# Designing an Antibody Fv against a Bacterial Single-Stranded DNA-Binding Protein

The target is a single-stranded DNA-binding protein from Oxalobacteraceae, possibly one domain of it. Proteins of this family coat exposed single-stranded DNA in the cell.

The site poses a problem of mixed charge. Strands carry the basic residues R21, R30, R34 and R90, and loops add R56 and K60. Acids E29, E32 and D75 sit among them, with Y23, Y31 and F73 as aromatic neighbors. A binder must match each charge, find the greasy patches between them, and avoid setting like against like.

Every structure and every binding effect discussed here is computed; none has been measured.

Target sequence: MSAPADNKNKALISGRIDAIRSYSTQGGERYETRVIQPAADQYSSPSAVAITSKKRIGGKGEDINVLVTVAGFKDSWTDKSSGEVQQTARNTLYAVE

The binder is an antibody Fv. H: marks its heavy chain and L: its light chain; residues without a prefix belong to the target. Numbering runs sequentially along each chain, not by an antibody scheme.

Starting design: VH: QVQLVQSGAEVKKPGSSVKVSCKASGGTFNSHTTSWVRQAPGQGLEWMGWINASDGYTNYAQKFQGRVIITADESSNTAYMELNSLKSEDTAVYYCAKQVAGDEPSGYPDSRNGGLIWGQGTMVTVSS VL: DIVLTQTPLSLPVSLGDQASISCRSSQSLLFFDGNTDLHWYLQKPGQSPKLLIYKVSNRASGVPDRFSGSGSGTDFTLKISRVEAEDLGVYFCSQIGDANIITFGAGTKLELK

Predicted starting complex, target first:
């Protein structure tokens, strides 16, 4: 028996791991994984996406298929020359674990 | 305070092996990964490898591949570094180290790396 | 592999002097996640390294504000505005990169003239 799927804001990411490392946060260990995706056709370039996860999703050179949640958060930074706070949104792909 | 406490100094003969322990205690650790770094007398710091205790994954520096074995016992919060086929040039202080989270303000959900904390070091002397 | 080159290797000073130590990387330390994990450590004689500065410019807890870090890309600097006796020792830069590989500079010995 399973709960109904929630497909809102999800995507399947396919590609080859190009870089990966872990880092520490106050909420625990996290991984950033860069995945290179082949070009869609001869007129476009390969793309790269970064995936954030709590667990290692693979190793460098490995081909993966990973379901992610497309999310983001408000972000800000201070312009050192003016002292003004600048506002933006940061998009993040979170592995469904 | 988070602390890394290492086993005591060792004197070894060439051709033998040494196994150094590193126990994490006090405070909360943000990382399952333990790195090992050595420092020969009067020399700089040399990374040897790491282990992630949660999945057992390791990465060894090429120089030590085949001679170093890094293991962990998550139940006791202890990592181990074993170096085989010891030579006189392996005489060094051996450190364990762990990444900690930074405490900088952030627009992210979590703060990121605050660098390494280090054990007190274990002197390993290899002599005839 | 990433190589970190520190200059100078020896820095003789008088107490109260300003000191400046350079760390240059063979390639950019800006990782794809937007972070630069360039850290500075002080190792006093007979002691393990202690963290001073993390991620280029952030002082670790308890580090006096006479220490500051700066830089980007391949060029990084640690400055001490007024050297005190407790600041003497060997300073290392380090980086953590792809696959969590760690590299260190050769060190800079801060010592009295």
């Amino acid at each position: 028996m399973s709960a109904p799927a929630d497909n809102k804001n999800k995507a399947l990411i396919s590609g080859r791991i190009d870089a990966i490392r872990s880092y520490s946060t106050q909420g625990g260990e996290r991984y950033e994984t860069r995945v290179i995706q082949p070009a869609a056709d001869q007129y476009s370039s390969p793309s790269a996406v970064a995936i954030t996860s709590k667990k290692r999703i693979g190793g460098k050179g490995e081909d993966i298929n990973v379901l992610v949640t497309v999310a983001g958060f408000k972000d800000s930074w201070t312009d050192k020359s003016s002292g003004e706070v600048q506002q933006t949104a940061r998009n993040t792909l979170y592995a469904v674990e | 305070q988070v602390q890394l406490v290492q086993s005591g100094a060792e004197v070894k003969k060439p051709g033998s092996s040494v196994k150094v322990s590193c126990k994490a205690s006090g405070g909360t650790f943000n990382s399952h990964t333990t790195s090992w770094v050595r420092q020969a007398p009067g020399q700089g710091l040399e990374w040897m490898g790491w282990i992630n205790a949660s999945d057992g994954y390791t990465n060894y520096a090429q120089k030590f591949q085949g001679r170093v074995i890094i293991t962990a016992d998550e139940s006791s919060n202890t990592a181990y570094m074993e170096l085989n086929s010891l030579k006189s040039e392996d005489t060094a202080v051996y450190y364990c180290a762990k990444q900690v989270a930074g405490d900088e303000p952030s627009g992210y959900p979590d703060s990121r790396n605050g660098g390494l904390i280090w054990g007190q070091g274990t002197m390993v002397t290899v002599s005839s | 592999d990433i190589v970190l080159t520190q200059t100078p290797l020896s820095l003789p000073v008088s107490l109260g002097d300003q000191a400046s130590i350079s760390c240059r990387s063979s390639q950019s330390l800006l990782f794809f996640d937007g972070n630069t994990d360039l850290h500075w450590y002080l190792q006093k004689p007979g002691q393990s390294p202690k963290l001073l500065i993390y991620k280029v410019s952030n002082r670790a807890s308890g580090v006096p504000d006479r220490f500051s870090g700066s830089g980007s890309g391949t060029d990084f600097t640690l400055k001490i505005s007024r050297v005190e006796a407790e600041d003497l020792g060997v300073y290392f830069c380090s980086q953590i990169g792809d696959a969590n590989i760690i590299t260190f500079g050769a060190g800079t010995k801060l010592e009295l003239k």

The starting design is the first incumbent. Each design below alters the incumbent of the moment, and replaces it only if predicted to bind better.

## H:Q99E + L:A99E

H:Q99, in CDR-H3, has no steady contact with the target. L:A99, in CDR-L3, pairs backbone to backbone with I20.

The binder with H:Q99E + L:A99E should, by prediction, bind more avidly than the incumbent. H:E99 now forms a salt bridge with R21. L:E99 keeps the I20 pairing, adds a salt bridge with R56 and packs against K60. Some contacts are lost, including the salt bridge from H:D55 to R56. The likely reason for the gain is charge: two new acids meet a basic surface, though their shares cannot be separated. Both substitutions are carried forward.

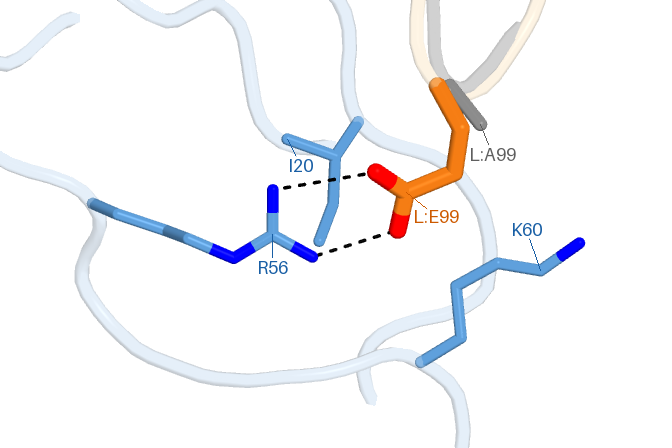
Close-up of L:A99E near I20, R56 and K60, with the old side chain gray, the new one orange and the target's residues blue. Only one of the repeated predictions is pictured each time, with dashes for its possible hydrogen bonds; the text counts only contacts that most of the models share.

## H:S31Y + H:N52H + H:A101L + L:N100L

In the incumbent, H:S31 (CDR-H1) hydrogen-bonds to S24, and H:N52 (CDR-H2) to S22 and Y31. H:A101 (CDR-H3) makes no steady contact. L:N100 (CDR-L3) packs on S22 and hydrogen-bonds to its backbone.

Here's the takeaway for this set: predicted binding deteriorates. H:Y31 packs on G28, H:H52 hydrogen-bonds to S22 and E29, and H:L101 covers S24, T25 and Q26. Yet L:L100 keeps only its packing on S22, and H:E99 gives up R21 for a hydrogen bond to S24. Perhaps the added nonpolar contact does not repay the lost polar ones; leucine's side chain cannot hydrogen-bond as asparagine's does. The incumbent stays.

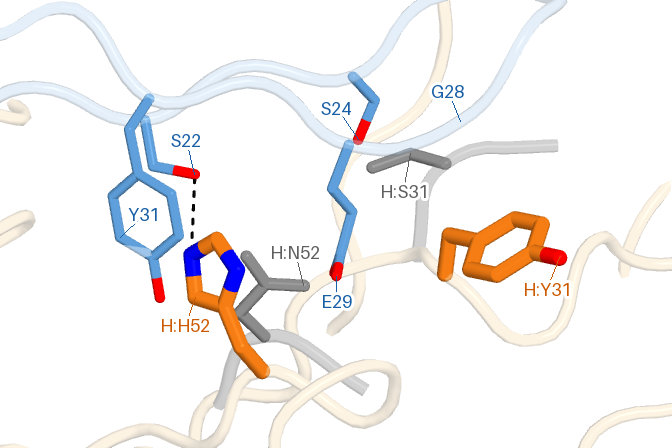
Close-up of H:N52H and H:S31Y, with S22, S24, G28, E29 and Y31 of the target.

## H:T33L + H:R112Y + L:D33Y + L:I96L

H:T33 (CDR-H1) only grazes S22, S24 and E29. H:R112 (CDR-H3) packs on Y23 but lies near R21, a like charge. L:D33 (CDR-L1) is similarly close to the acid E32, and L:I96 (CDR-L3) packs on R21.

The log entry for this design reads: binder likely looser than the incumbent, as modelled. The pose shifts. H:L33 and H:Y112 make only glancing contacts, as does L:Y33 along E32, A50, R90, N91 and T92, while L:L96 adds a backbone hydrogen bond to R21. Two like-charge approaches are gone, but so are the salt bridges from H:E99 to R21 and H:D110 to R30. Losing those charge pairs may outweigh the relief. The incumbent is unchanged.

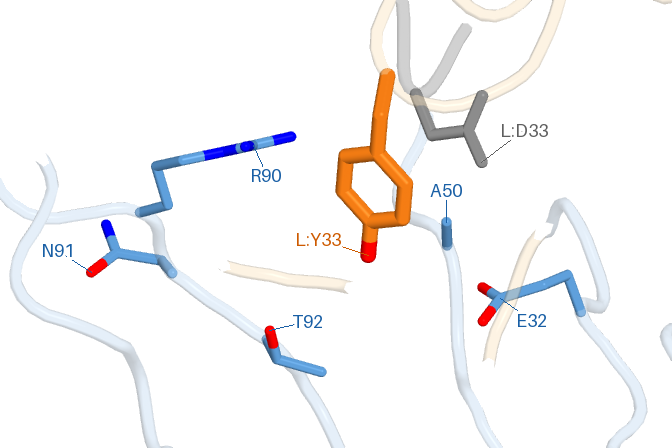
Close-up of L:D33Y, with E32, A50, R90, N91 and T92 of the target.

## H:N52D + H:V100E + H:P109Y + H:D110E

H:N52 hydrogen-bonds to S22 and Y31. The other three positions are in CDR-H3: H:V100 has no steady contact, H:P109 packs on F73, and H:D110 packs on R30 and forms a salt bridge with it.

The consequence of these four substitutions is strengthened binding, according to the prediction. H:D52 keeps Y31 and gains a salt bridge with R56, which H:D55 also engages again. H:E100 just reaches S24, while H:Y109 and H:E110 touch nothing steadily. The pose shifts, and H:A101 now packs on S24 and T25. A plausible reason is the pair of acids now facing R56, but no variant isolates it. All four substitutions join the incumbent.

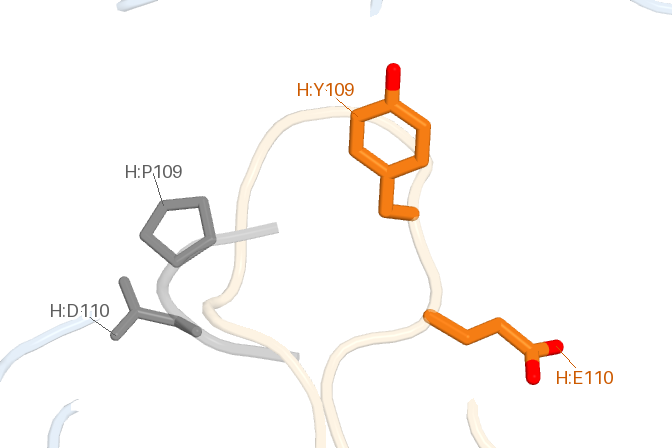
Close-up of H:D110E and H:P109Y, the old binder laid onto the new pose, with no target residue close enough to be drawn.

## H:D55A + H:G107N + L:F31A + L:D37G

H:D55 (CDR-H2) holds R56 through a salt bridge, and L:D37 (CDR-L1) does the same for R21. L:F31, also in CDR-L1, packs on R21. H:G107 (CDR-H3) only skims F73.

The binder with these four substitutions should bind far less avidly than the incumbent, the computation suggests. The model cannot place it reliably on the target, so no new contacts can be read. Two acids that paired with arginines are gone, along with an aromatic ring, which probably explains much of the damage. The incumbent stands.

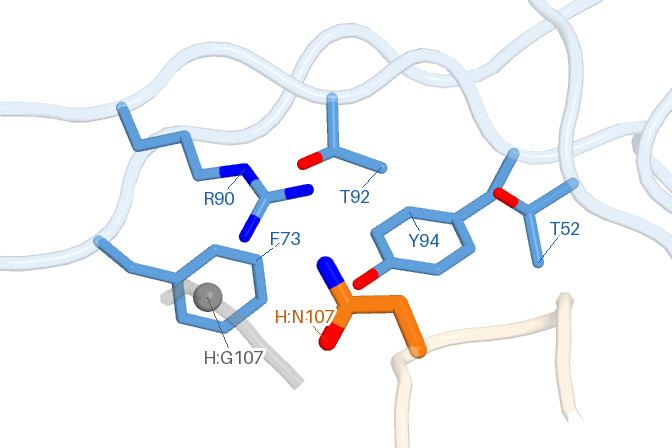
Close-up of H:G107N, the variant laid onto the earlier design's pose, with T52, F73, R90, T92 and Y94 of the target.

## H:G102S + L:E99K

H:G102 (CDR-H3) pairs backbone to backbone with S24 and Q26 in the loop region. L:E99 does so with I20 and packs on K60.

Here's the takeaway for H:G102S + L:E99K: binding is expected to deteriorate. H:S102 loses both pairings and merely approaches Q26. L:K99 retains I20 but no longer packs on K60, where a second lysine would bring like charge. Either change could contribute. Neither is kept.

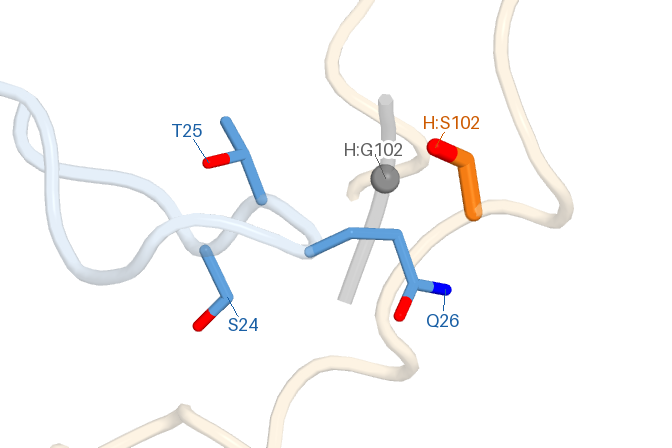
Close-up of H:G102S, with S24, T25 and Q26 of the target.

## H:S31H + H:W50T + H:E99D + H:E100S

H:S31 hydrogen-bonds to S24 and E29, and H:E99 holds R21 by a salt bridge. H:W50 (CDR-H2) brushes S22 and R56; H:E100 brushes S24.

In the log, this design is predicted to be much looser than the incumbent. H:H31 packs on S24, and H:T50 and H:S100 find no steady partner. H:D99 hydrogen-bonds to the backbone of S24 instead of engaging R21. Aspartate is shorter than glutamate, so reach may be the difficulty. The hydrogen bond from H:E104 to the backbone of G27 also disappears. The incumbent remains in place.

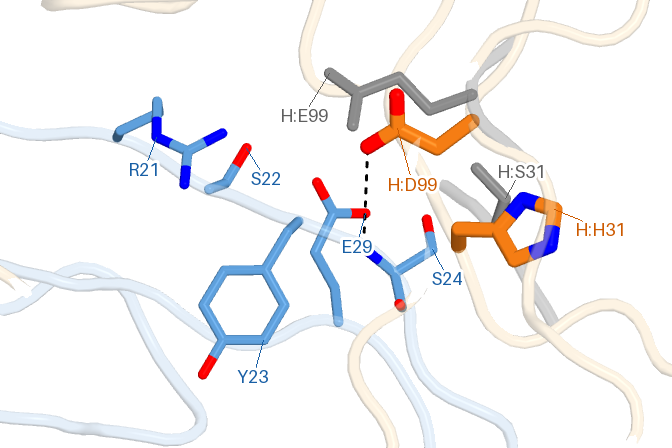
Close-up of H:E99D and H:S31H, with R21, S22, Y23, S24 and E29 of the target.

## H:D52K + L:I96L

H:D52 hydrogen-bonds to Y31 and forms a salt bridge with R56. L:I96 packs on R21.

The modelled consequence of H:D52K + L:I96L is severely weakened binding. H:K52 finds an opposite charge in E29, hydrogen-bonds to S22 and packs on Y31, and L:L96 adds a backbone hydrogen bond to R21. Even so, neither H:D52 nor H:D55 now pairs with R56, and H:E99 leaves R21. Placing a positive charge where an acid had faced R56 is a likely cause. The incumbent carries on.

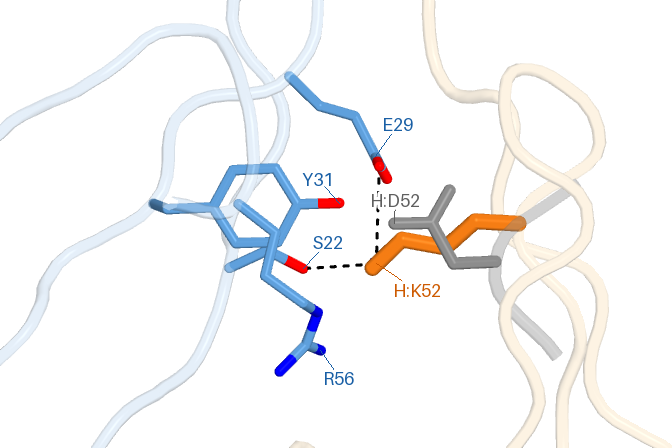
Close-up of H:D52K, with S22, E29, Y31 and R56 of the target.

## H:H32Y + H:Y109Q

H:H32 (CDR-H1) packs on E29 and makes a backbone hydrogen bond to it. H:Y109 has no steady target contact.

The binder with H:H32Y + H:Y109Q should bind about as avidly as the incumbent, by prediction. H:Y32 repeats both contacts with E29, and H:Q109 still touches nothing steadily. Trading one aromatic ring for another seems to suit position 32, where the backbone contact does not depend on the side chain's identity. With no predicted gain, the incumbent is retained.

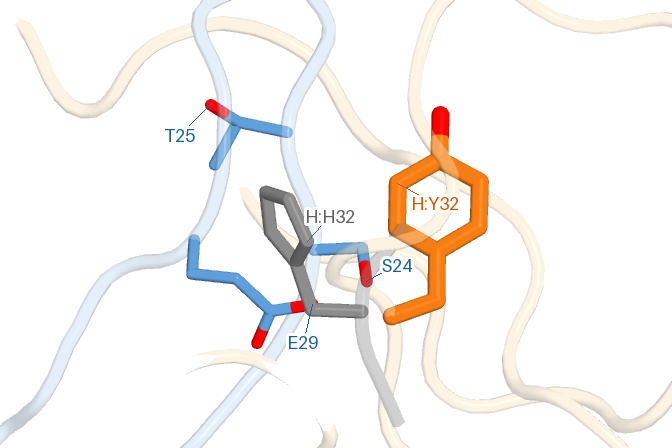
Close-up of H:H32Y, with S24, T25 and E29 of the target.

## H:T33R + H:E99Q + H:P105N + L:E99A

H:T33 hydrogen-bonds to E29, H:E99 forms its salt bridge with R21, and H:P105 (CDR-H3) packs on T25 and R30. L:E99 pairs with I20 through the backbone and packs on K60.

Here's the takeaway for this combination: computed binding deteriorates. H:R33 gains a salt bridge with E29 and hydrogen bonds to S22. Against that, H:Q99 only grazes S22 and S24, H:N105 loses its packing, and L:A99 keeps I20 but not K60. H:G102 also loses its backbone pairings. Glutamine is neutral and cannot replace glutamate's salt bridge, a probable part of the cost. The incumbent is kept.

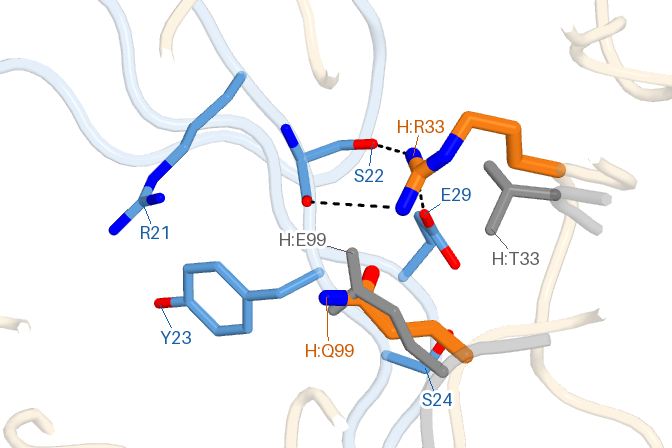
Close-up of H:T33R and H:E99Q, with R21, S22, Y23, S24 and E29 of the target.

## H:E99D + H:G102F

H:E99 forms a salt bridge with R21; H:G102 pairs through its backbone with S24 and Q26.

The log lists this binder as likely looser than the incumbent, again a prediction. H:D99 barely reaches S24, and H:F102 has no steady contact. L:D33 picks up a salt bridge with R21, but H:E104 loses the backbone of G27. A bulky ring in place of glycine may disrupt the close backbone pairing. Neither substitution is adopted.

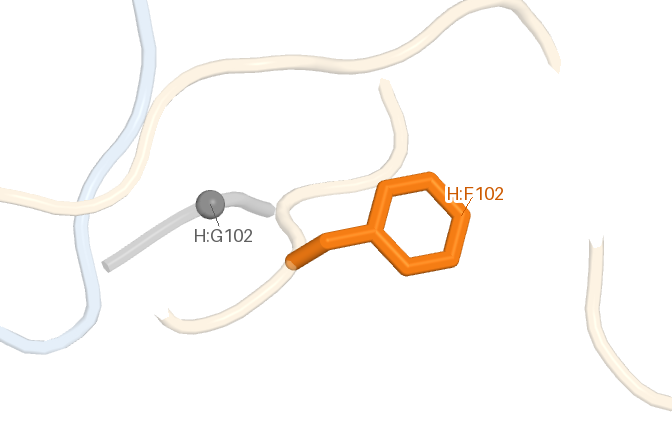
Close-up of H:G102F, the old binder laid onto the new pose, with no target residue close enough to be drawn.

## H:D55W + L:F32I

H:D55 holds R56 by a salt bridge. L:F32 (CDR-L1) packs across A19, E32, T33, R34 and A50.

The expected consequence of H:D55W + L:F32I is greatly weakened binding. H:W55 packs on the target's K55 instead, and L:I32 settles on R34, A48, V49 and A50. L:E99 gains a salt bridge with R56, while H:D52 loses its own. Tryptophan has no negative charge to offer R56, which may account for part of the loss. The incumbent holds.

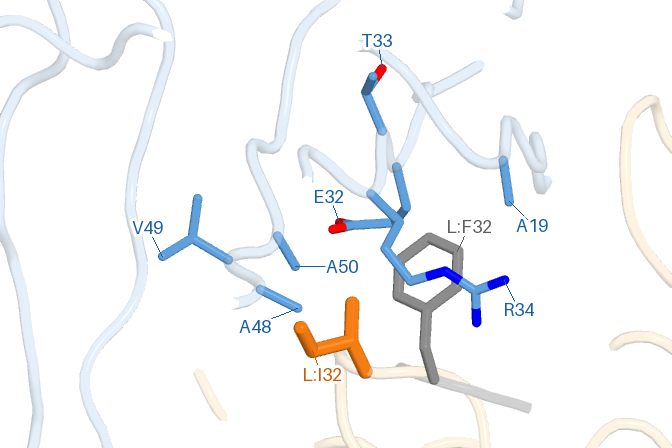
Close-up of L:F32I, with A19, E32, T33, R34, A48, V49 and A50 of the target.

## H:Y57W + L:F31I + L:I96L + L:D98F

H:Y57 (CDR-H2) packs on R56, while L:F31 and L:I96 pack on R21. L:D98 (CDR-L3) packs on A19, hydrogen-bonds to the backbone of I20 and forms a salt bridge with K60.

The binder with this set should bind far less avidly than the incumbent, as predicted. Its placement is too uncertain for any new contact to be trusted. Phenylalanine cannot supply the charge that L:D98 gives K60, a reasonable suspect among four changes. The incumbent is untouched.

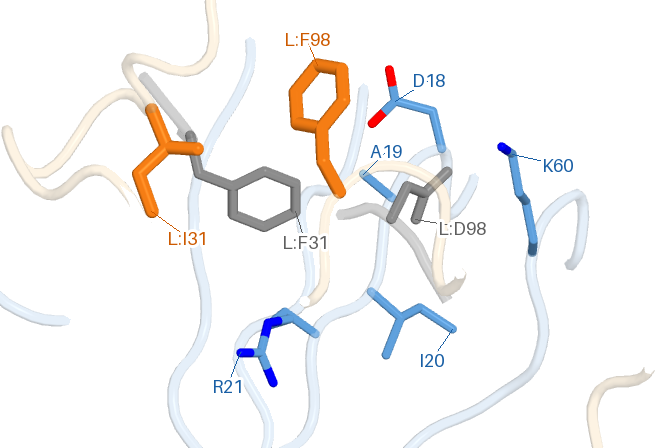
Close-up of L:D98F and L:F31I, the variant laid onto the earlier design's pose, with D18, A19, I20, R21 and K60 of the target.

## H:Y57P + H:E99V + H:S106A + H:Y108L

H:Y57 packs on R56, and H:E99 forms a salt bridge with R21. H:S106 (CDR-H3) has no steady contact. H:Y108, in the same loop, packs on D75 and makes a backbone hydrogen bond to R90.

Here's the takeaway for this set: predicted binding deteriorates sharply. H:P57 still packs on R56, H:V99 only skims S24, H:A106 remains without a contact, and H:L108 moves to F73. The salt bridges from H:D52 and H:D55 to R56 vanish too. Uncharged valine cannot pair with R21, one likely contributor. The incumbent survives.

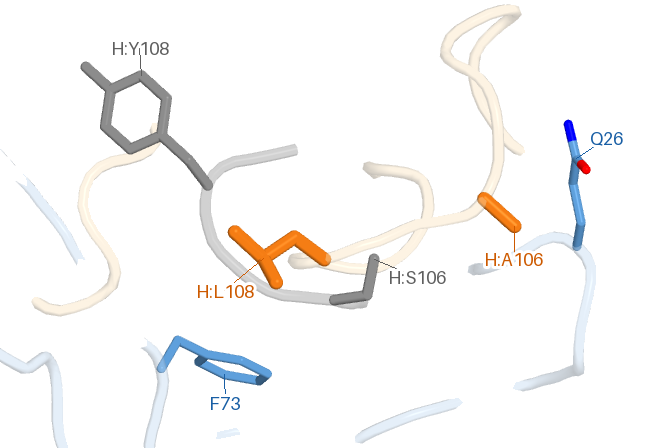
Close-up of H:Y108L and H:S106A, the old binder laid onto the new pose, with Q26 and F73 of the target.

## H:E104L + H:R112Q

H:E104 (CDR-H3) hydrogen-bonds to the backbone of G27 and forms a salt bridge with R30. H:R112 packs on R21 and Y23 despite its like charge near R21.

The log's forecast is a binder likely looser than the incumbent. H:L104 has no steady contact, and H:Q112 only brushes S24. H:G102 loses its backbone pairings, though H:N113 gains one with S24. Leucine can offer R30 no charge, which probably matters more than easing the approach to R21. Neither substitution is carried forward.

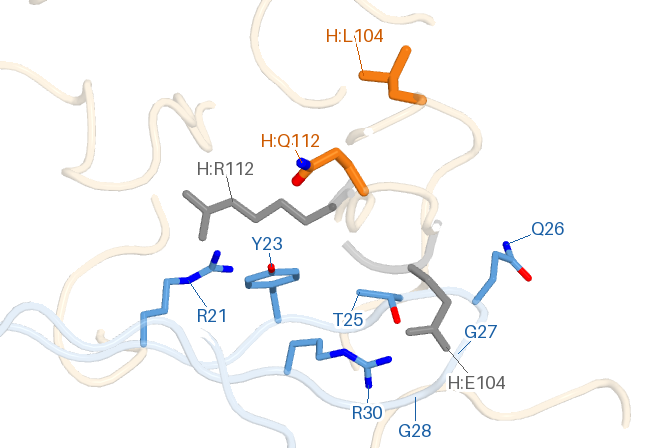
Close-up of H:R112Q and H:E104L, with R21, Y23, T25, Q26, G27, G28 and R30 of the target.

## The best design

The overall best is the starting design with H:Q99E + L:A99E and H:N52D + H:V100E + H:P109Y + H:D110E. It is predicted to bind far better than the start, with moderate confidence in its modelled interface.

Final design: VH: QVQLVQSGAEVKKPGSSVKVSCKASGGTFNSHTTSWVRQAPGQGLEWMGWIDASDGYTNYAQKFQGRVIITADESSNTAYMELNSLKSEDTAVYYCAKEEAGDEPSGYYESRNGGLIWGQGTMVTVSS VL: DIVLTQTPLSLPVSLGDQASISCRSSQSLLFFDGNTDLHWYLQKPGQSPKLLIYKVSNRASGVPDRFSGSGSGTDFTLKISRVEAEDLGVYFCSQIGDENIITFGAGTKLELK

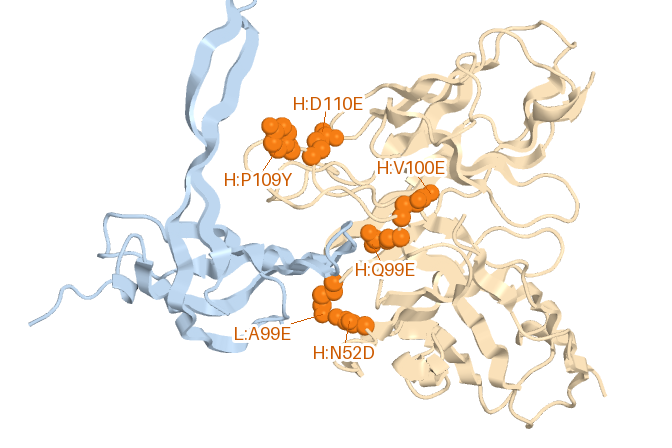
The whole final complex, with the target pale blue, the binder pale orange, and the side chains that differ from the start shown as orange spheres.

## What this target wants from a binder

The predictions favor acids facing the target's basic residues. At H:99, glutamate pairs with R21; aspartate, glutamine and valine all lose that salt bridge, each in a weaker combination. Acids at H:52 and H:55 suit R56, H:E104 suits R30, L:D37 suits R21, and L:D98 suits K60. At L:99, glutamate packs on K60, whereas alanine and lysine do not.

Glycine is favored at H:102, where serine and phenylalanine both cost the backbone pairing with S24 and Q26. Aromatic rings appear useful at L:31 and L:32, and either histidine or tyrosine serves at H:32. L:N100 offers S22 a polar partner that leucine cannot replace.

What to avoid is removing these acids, adding positive charge opposite R56 or K60, and giving up polar contacts for nonpolar bulk. H:R112 is a caution: it sits near R21, yet neither tyrosine nor glutamine there came with a predicted gain. Most of these substitutions were tested in company, so these are leanings, not isolated effects.